# Design review: a minibinder for a TIGR01244 family protein

The target is a TIGR01244 family protein from Alphaproteobacteria.

Target sequence: MADIRQVSERFWVAPQIQLQDFPQLATQGFQHIINNRPDGESPDQPTSAASAAAAQAAGMTYLHAPFVGHPTADAVRAVLNASGKTLAYCRSGTRSVTAWAMSEASQGEEAQFIVEAASDAGYNLASMSNLLKQLGAK

Starting binder sequence: QRELTREERSFMSFMELFLESLERRVRGGSEEEVRERFEELAEFLREEVEKFFGDRNADLWERLQREFERRKERFLERQRRRNQ

Structure prediction before any mutation:
């Protein structure tokens, strides 16, 4: 299974999740799956439709909020609206951690805390500090 | 009315996040302070347009800037009404 990394009490990020791994995520207590990866980025990538079916069969909700470059408002709001133990993924996890970081910033969290939490999870968001502050981070 | 391109809609969505947050943070500020904070955000957003769309998208920023200015003036008008 892909290496899942915690960024907050309830939010985790990961590289691409394979179809056979969704049952294990459910047994770990995840309630919500967010897929930030557009379909078709790799020839061996599971489709969003197949991933939705696997997540739902395992009892989790599934939301496809794909983007490249900037997170969309929908992707950031998906993080804000997830009210339980949540895993978001893309190819490497970087897009997912970026959407999470922007959701934290919009709620007024400190930019340094956001960047440090991402770093502890293995993601370097130091270059985002100005963007996070413009979005409302302290 | 012209339909926005996918790229324009995507950046409008991104811009909306910043505008919503700024409005929450500057509520109750003086008009001078509010205008200064909106100008800072406008400059940041202009730089982001240049970063992701390049100089060839001056028309895009012009269109977005008009919407940004309308949003700013509506915010200030709402604040004035609350203070009456």
């Amino acid at each position: 299974m892909a290496d899942i990394r915690q960024v907050s009490e309830r939010f985790w990020v990961a590289p691409q999740i394979q179809l056979q791994d969704f049952p294990q995520l459910a047994t770990q207590g995840f309630q919500h799956i967010i897929n930030n990866r557009p379909d078709g980025e790799s020839p061996d990538q599971p489709t969003s439709a197949a991933s939705a079916a696997a997540a739902q069969a395992a009892g989790m909700t599934y939301l496809h909020a794909p983007f490249v470059g900037h997170p969309t408002a929908d992707a950031v709001r998906a993080v804000l609206n997830a009210s339980g133990k949540t895993l978001a993924y893309c190819r490497s996890g970087t897009r997912s951690v970026t959407a999470w970081a922007m959701s934290e910033a919009s709620q007024g969290e400190e930019a340094q805390f956001i960047v440090e939490a991402a770093s502890d999870a293995g993601y370097n968001l130091a270059s985002m500090s100005n963007l996070l502050k413009q979005l409302g981070a302290k | 009315q012209r339909e926005l391109t996918r790229e324009e809609r995507s950046f409008m969505s991104f811009m909306e996040l910043f505008l919503e947050s700024l409005e929450r943070r500057v509520r109750g500020g003086s008009e001078e302070e509010v205008r200064e904070r909106f100008e800072e955000l406008a400059e940041f957003l202009r730089e982001e347009v240049e970063k992701f769309f390049g100089d060839r998208n001056a028309d895009l920023w012009e269109r977005l800037q008009r919407e940004f200015e309308r949003r700013k003036e509506r915010f200030l008008e709402r604040q004035r009404r609350r203070n009456q």

All structures and outcomes below are predictions from a structural model, and none has been verified by measurement.

## The M102–L135 patch and the T72 edge

The first design applies F18L/E40D to the starting binder, our initial reference. F18, on binder helix 1, packs against target M102, L131, Q134 and L135, while E40 on helix 2 grazes Q134. The model suggests much poorer binding. L18 keeps Q134 and L135 but misses M102 and L131, and D40 has no steady contact; binder E7 picks up target V68. Leucine probably covers too little of this largely hydrophobic patch, though the mutations are not separated.

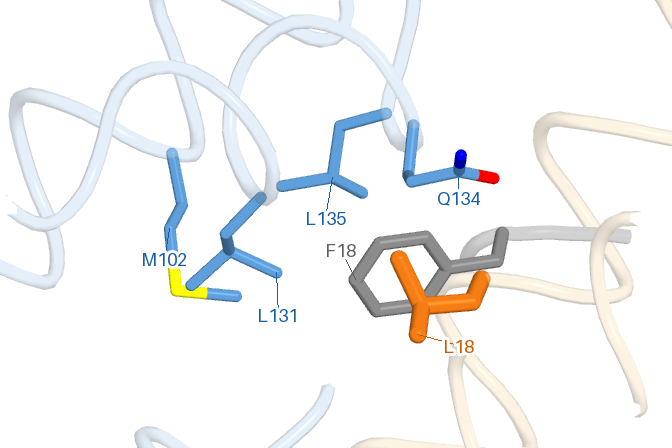
F18L beside target M102, L131, Q134 and L135, with the old side chain gray, the new one orange and target residues blue. The close-ups each come from a single predicted structure, whose polar contacts are dashed; the text follows the consensus of the predictions, so the two can differ.

S10D/N57K changes S10 on helix 1, which only brushes target T72, and N57 on helix 3, which has no steady target contact. In terms of predicted binding, this is an improvement, and it becomes the reference. D10 packs against T72, while K57 remains off the interface. The closer fit to the target loop is a plausible cause, but K57 may contribute.

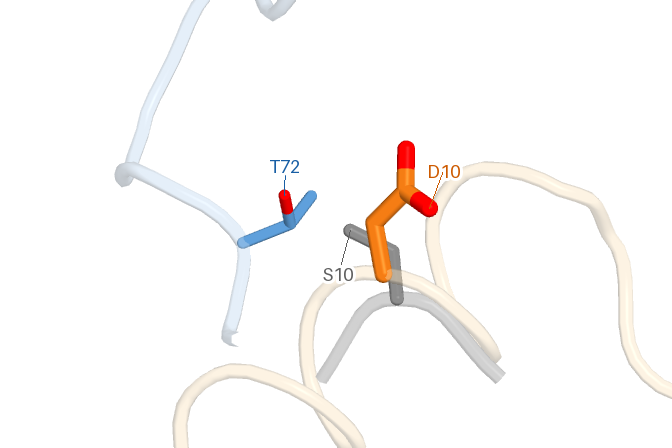
S10D beside target T72.

## Around H70 and R77

E20Q/E48D alters binder E20, which forms a salt bridge with target R77, and binder E48, which hydrogen-bonds to target H70 from helix 2. Against the reference, the variant is at a large predicted disadvantage. The model cannot place it on the target with confidence. Glutamine keeps the length without the charge, and aspartate keeps the charge without the length; either loss could be responsible.

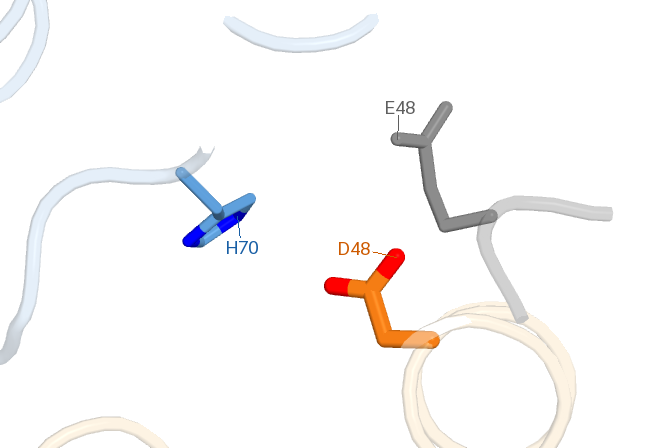
E48D beside target H70.

F14Q/E48T replaces the helix 1 ring that packs against target H70, M102 and L131, along with the glutamate bonded to H70. Modelling points to much weaker binding, again without a reliable pose. A polar amide is probably a poor substitute for a ring in this hydrophobic setting, and threonine is likely too short to reach H70.

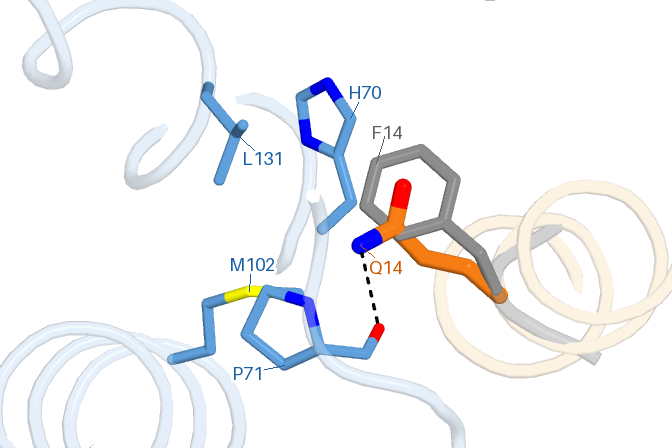
F14Q beside target H70, P71, M102 and L131.

Next comes F11Y/E16D/F18I/F52E. In the binder, F11 rests on target H70, E16 grazes R77, F18 covers the M102–L135 patch, and F52 lies against G69 and H70. For predicted binding, this is a long step backward. Y11 and E52 still touch H70, but D16 has no steady contact, I18 retains only L135, and binder E48 loses its hydrogen bond to H70. Both the exposed patch and the disturbed histidine site could explain the result.

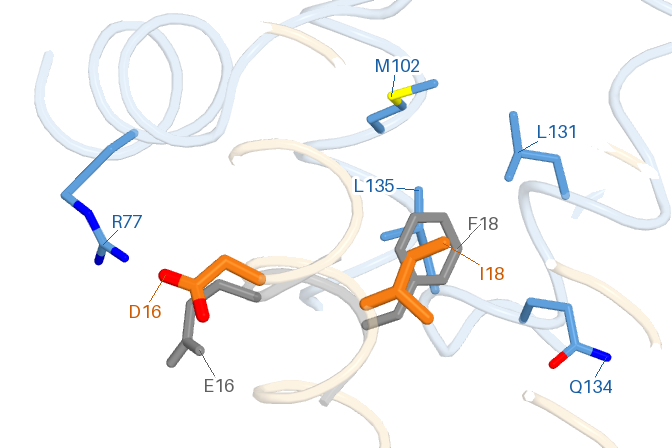
F18I and E16D, with target R77, M102, L131, Q134 and L135.

## The hydrophobic face of helix 1

F14L/R24L puts leucine in place of both the ring on target H70, M102 and L131 and an arginine that skims target S106. The computed comparison favors the reference. L14 keeps H70 and M102 but not L131, L24 makes no steady contact, and binder L17 gains target L135. Preserving hydrophobicity at position 14 seems insufficient without the ring's breadth, although R24L may share the cost.

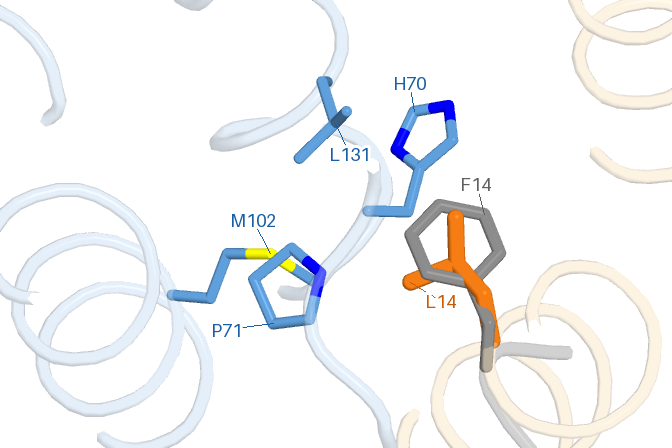
F14L beside target H70, P71, M102 and L131.

F18I/E40D revisits the ring on the target's M102–L135 patch and the glutamate at the edge of Q134. The prediction is poorer binding. I18 touches only L135, and D40 has no steady partner. Binder R6, E7 and D10 gain contacts with target P66, V68 and F67, respectively, but these apparently cannot make up for what a smaller, branched side chain leaves uncovered.

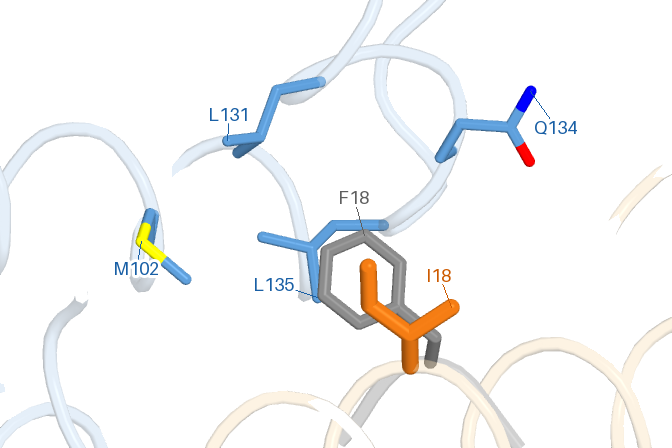
F18I beside target M102, L131, Q134 and L135.

## Helix 2 and the H70–A73 stretch

R24K/L41E/E48S/F52Y changes binder R24 and L41, which lightly touch target S106 and Q134, respectively, plus E48, bonded to H70, and F52, packed on G69 and H70. Binding is expected to fall far below that of the reference. No dependable pose emerges. Shortening E48 is a recurring suspect, but a charge in place of L41 could also unsettle the binder's helical packing.

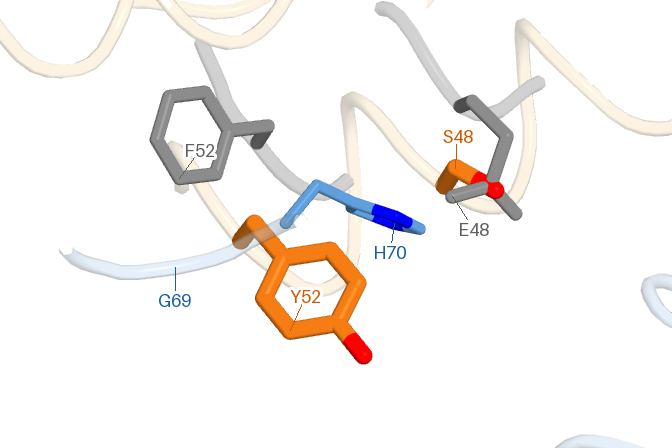
F52Y and E48S beside target G69 and H70.

F11M/S13A/F18L/E48G touches much of the interface: binder F11 and E48 both engage target H70, S13 hydrogen-bonds to the backbone of A73, and F18 spans the hydrophobic patch. Head to head, the reference has a wide predicted lead. The variant has no trustworthy placement. Aromatic surface and hydrogen-bonding groups disappear together, and glycine may weaken helix 2, so no single mutation can be blamed.

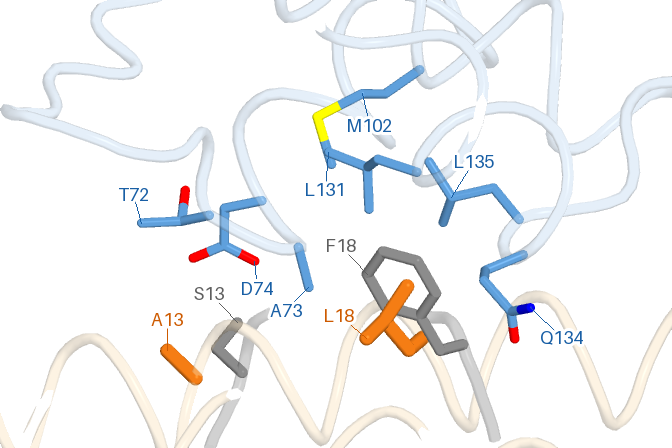
F18L and S13A, with target T72, A73, D74, M102, L131, Q134 and L135.

S13G/F44A/F52Y/L60F replaces the serine bonded to the target's A73 backbone, the helix 2 rings on L131/Q134 (F44) and G69/H70 (F52), and a helix 3 leucine away from the interface. The model indicates better binding, and this design becomes the reference.

G13 lightly touches target T72 and A73, A44 grazes N130, L131 and Q134, Y52 stays on H70, and F60 has no steady target contact. Binder R6 and D10 gain hydrogen bonds to the backbones of target P66 and V68, respectively, and E7 packs on V68. Less bulk may let helix 1 settle along this loop, though no mutation is isolated. The ring at 44 is evidently dispensable in this combination.

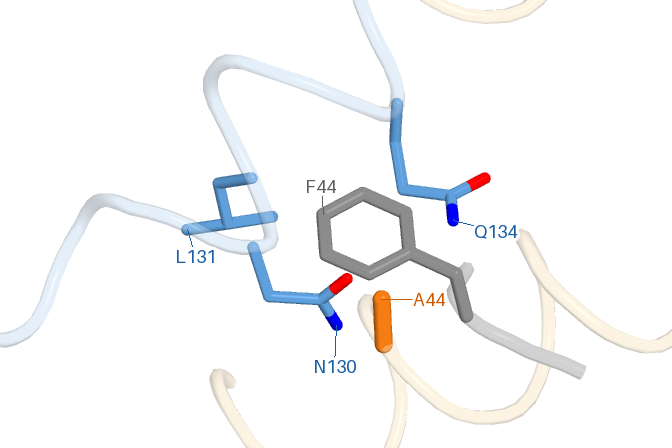
F44A beside target N130, L131 and Q134.

## Helix 1 against A73 and R77

L17A trims a binder leucine that packs on target A73 and V76. In terms of modelled binding, it improves on the reference and takes its place. A17 keeps only A73, but binder G13 now forms a backbone-to-backbone hydrogen bond with that residue, and E16 packs against it too. The leucine probably acted as a spacer, and removing its bulk lets the neighboring residues approach the target.

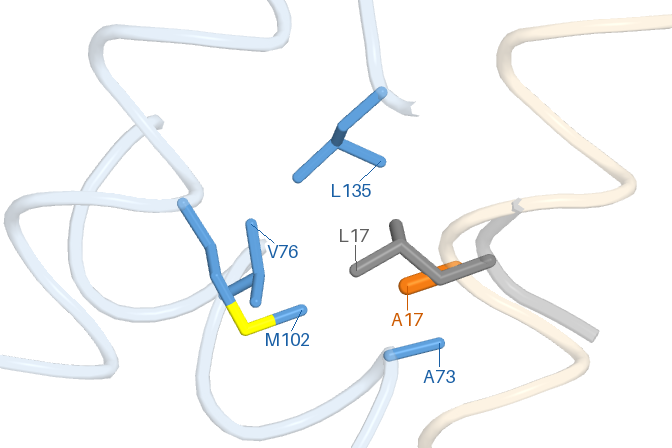
L17A beside target A73, V76, M102 and L135.

E20F swaps the binder's salt-bridge partner for target R77 for an aromatic ring. Compared with the reference, it is predicted to bind far less well. F20 finds no steady contact. A ring can in principle stack on arginine, but here nothing replaces the ion pair, which suggests that the position needs its negative charge.

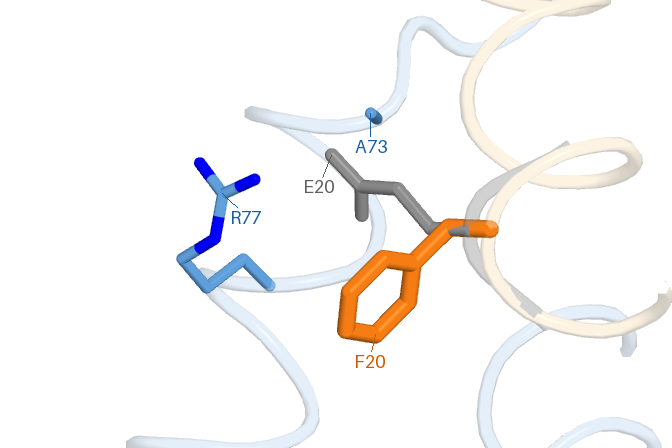
E20F beside target A73 and R77.

E16I/S21V replaces binder E16, which packs on target A73, and S21, which rests on L135 and hydrogen-bonds to its backbone. The calculation suggests weaker binding. The pose shifts: I16 has no steady contact, and V21 meets target S106. Binder F14, F18 and R25 gain target L135, S106 and G136, respectively, while R6 and E7 let go of the P66–V68 loop. Valine cannot supply serine's side-chain hydrogen bond, which may help hold the helix in register, but E16I could also drive the shift.

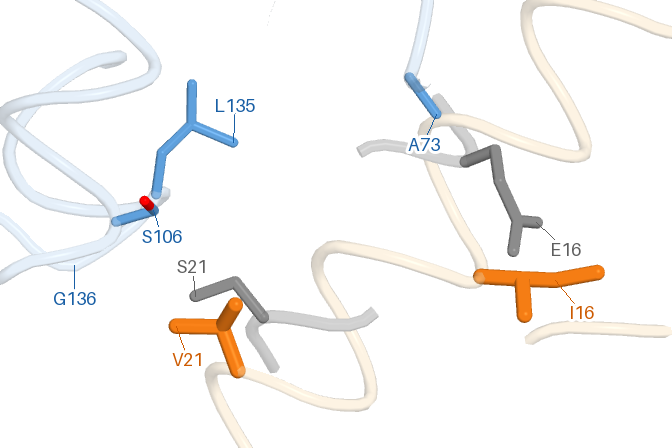
S21V and E16I, with target A73, S106, L135 and G136.

## Side chains flanking H70

F14L now appears alone, at a position where the reference's ring packs on target H70, P71 and M102. For expected binding, it is a major setback. The model no longer finds a convincing pose. Together with the earlier leucine and glutamine designs, this suggests that a broad, flat side chain is needed to bridge the target's H70 loop and M102 helix.

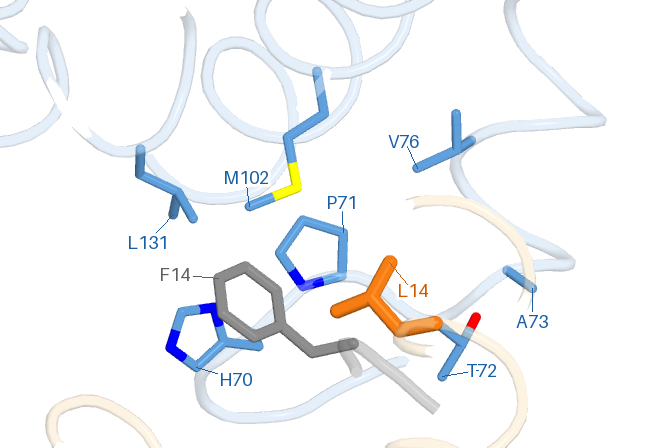
F14L among target H70, P71, T72, A73, V76, M102 and L131.

E48I replaces the binder glutamate that hydrogen-bonds to target H70 and now also packs on H70 and L131. Between the variant and the reference, the prediction strongly favors the reference. The binder's placement becomes uncertain, as in the designs carrying aspartate, threonine, serine or glycine here. This single mutation supports the inference that both reach and a polar tip matter: isoleucine lacks the tip, and aspartate probably lacks the reach.

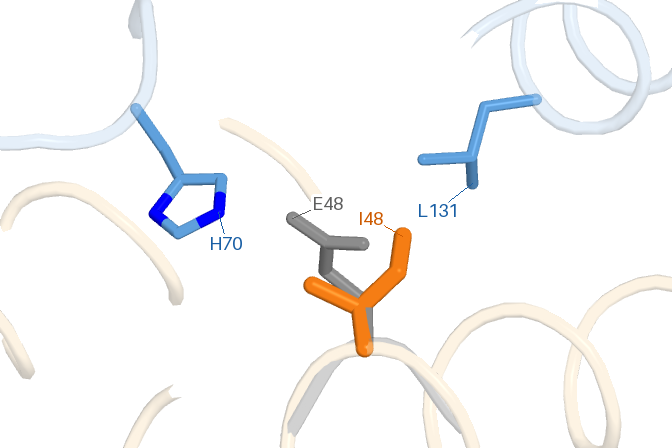
E48I, laid onto the earlier design's pose, beside target H70 and L131.

## From A73 across to L135

G13W/E20I changes the binder glycine whose backbone bonds to target A73 and the glutamate paired with R77. The model forecasts much poorer binding. W13 packs on target T72 but loses the A73 hydrogen bond, and I20 has no steady contact. Tryptophan likely obstructs the close approach, although losing the salt bridge could be enough by itself, as E20F suggests.

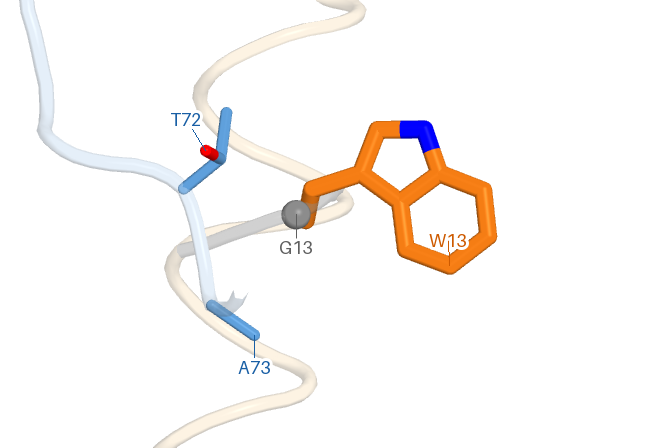
G13W beside target T72 and A73.

A17V/F18L enlarges the binder alanine on target A73 and shrinks the ring on M102, L131, Q134 and L135. In computed binding, this is a steep drop from the reference. V17 touches A73 and M102, while L18 keeps only Q134 and L135. Binder F14 gains target L131 and L41 gains Q134, but G13 and E16 lose A73, and the E20–R77 salt bridge breaks. Valine may bring back the spacer effect, while leucine again leaves the patch partly bare.

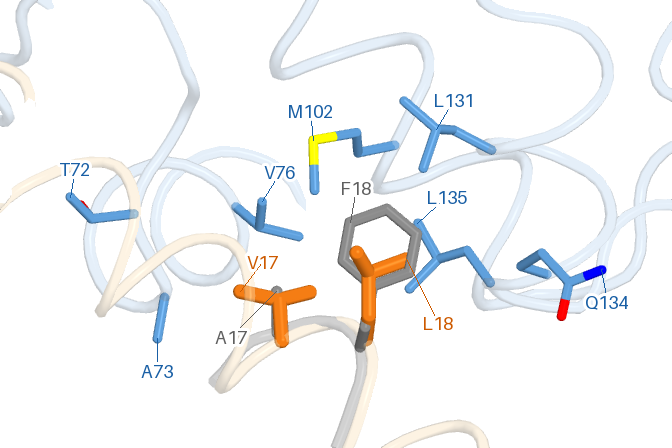
F18L and A17V, with target T72, A73, V76, M102, L131, Q134 and L135.

## The V68–H70 loop

F11Q puts an amide in place of the binder ring resting on target H70. Set against the reference, it trails by a wide margin in predicted binding. Q11 hydrogen-bonds to H70 and to the backbone of target V68, while binder R6 loses its packing on V68. The new bonds apparently do not replace aromatic packing, perhaps because polar groups must give up water to form them.

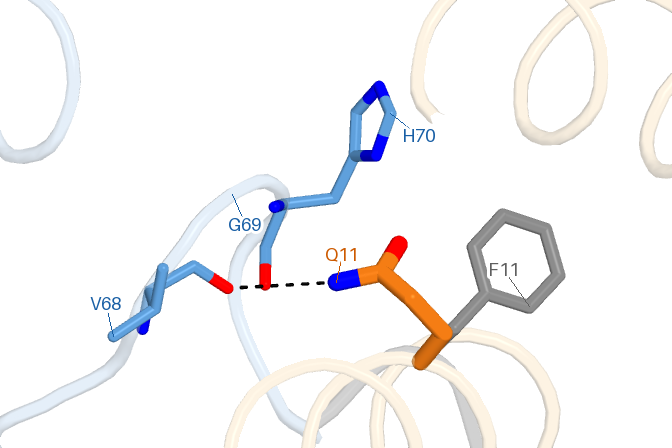
F11Q beside target V68, G69 and H70.

## The resulting interface

The best design overall is the L17A reference, which carries S10D/S13G/L17A/F44A/F52Y/N57K/L60F. It is predicted to bind far better than the starting design, and its interface is modelled with confidence.

Final binder sequence: QRELTREERDFMGFMEAFLESLERRVRGGSEEEVRERFEELAEALREEVEKYFGDRKADFWERLQREFERRKERFLERQRRRNQ

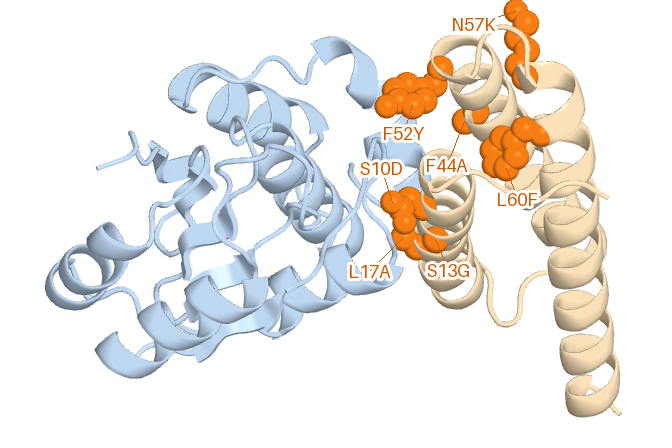
The whole final complex, with the target pale blue, the binder pale orange and the side chains that differ from the start as orange spheres.

The predictions favor a binder that surrounds target H70 with the rings of F11, F14 and Y52 and reaches it with glutamate at position 48. They also favor phenylalanine at 18 to cover target M102, L131, Q134 and L135. Single mutations support the roles of F11, F14 and E48, whereas the case for F18 rests on a consistent pattern across combined mutations.

Opposite target A73, the model prefers small residues: alanine at 17 and, less certainly, glycine at 13, allowing backbone-to-backbone contact. Glutamate at 20 supplies the negative charge for target R77. At the ends of the interface, binder R6, E7 and D10 hold the target's P66–V68 loop, while S21 and R25 bond to the backbones of L135 and Q134, respectively. Most of these outer contacts have not been tested individually.

The predictions argue against aliphatic or polar replacements for the rings at 11, 14 and 18, shorter or nonpolar residues at 48, loss of charge at 20, and added bulk at 13 or 17. They favor a close fit that preserves these anchors, even over variants that gain new contacts elsewhere.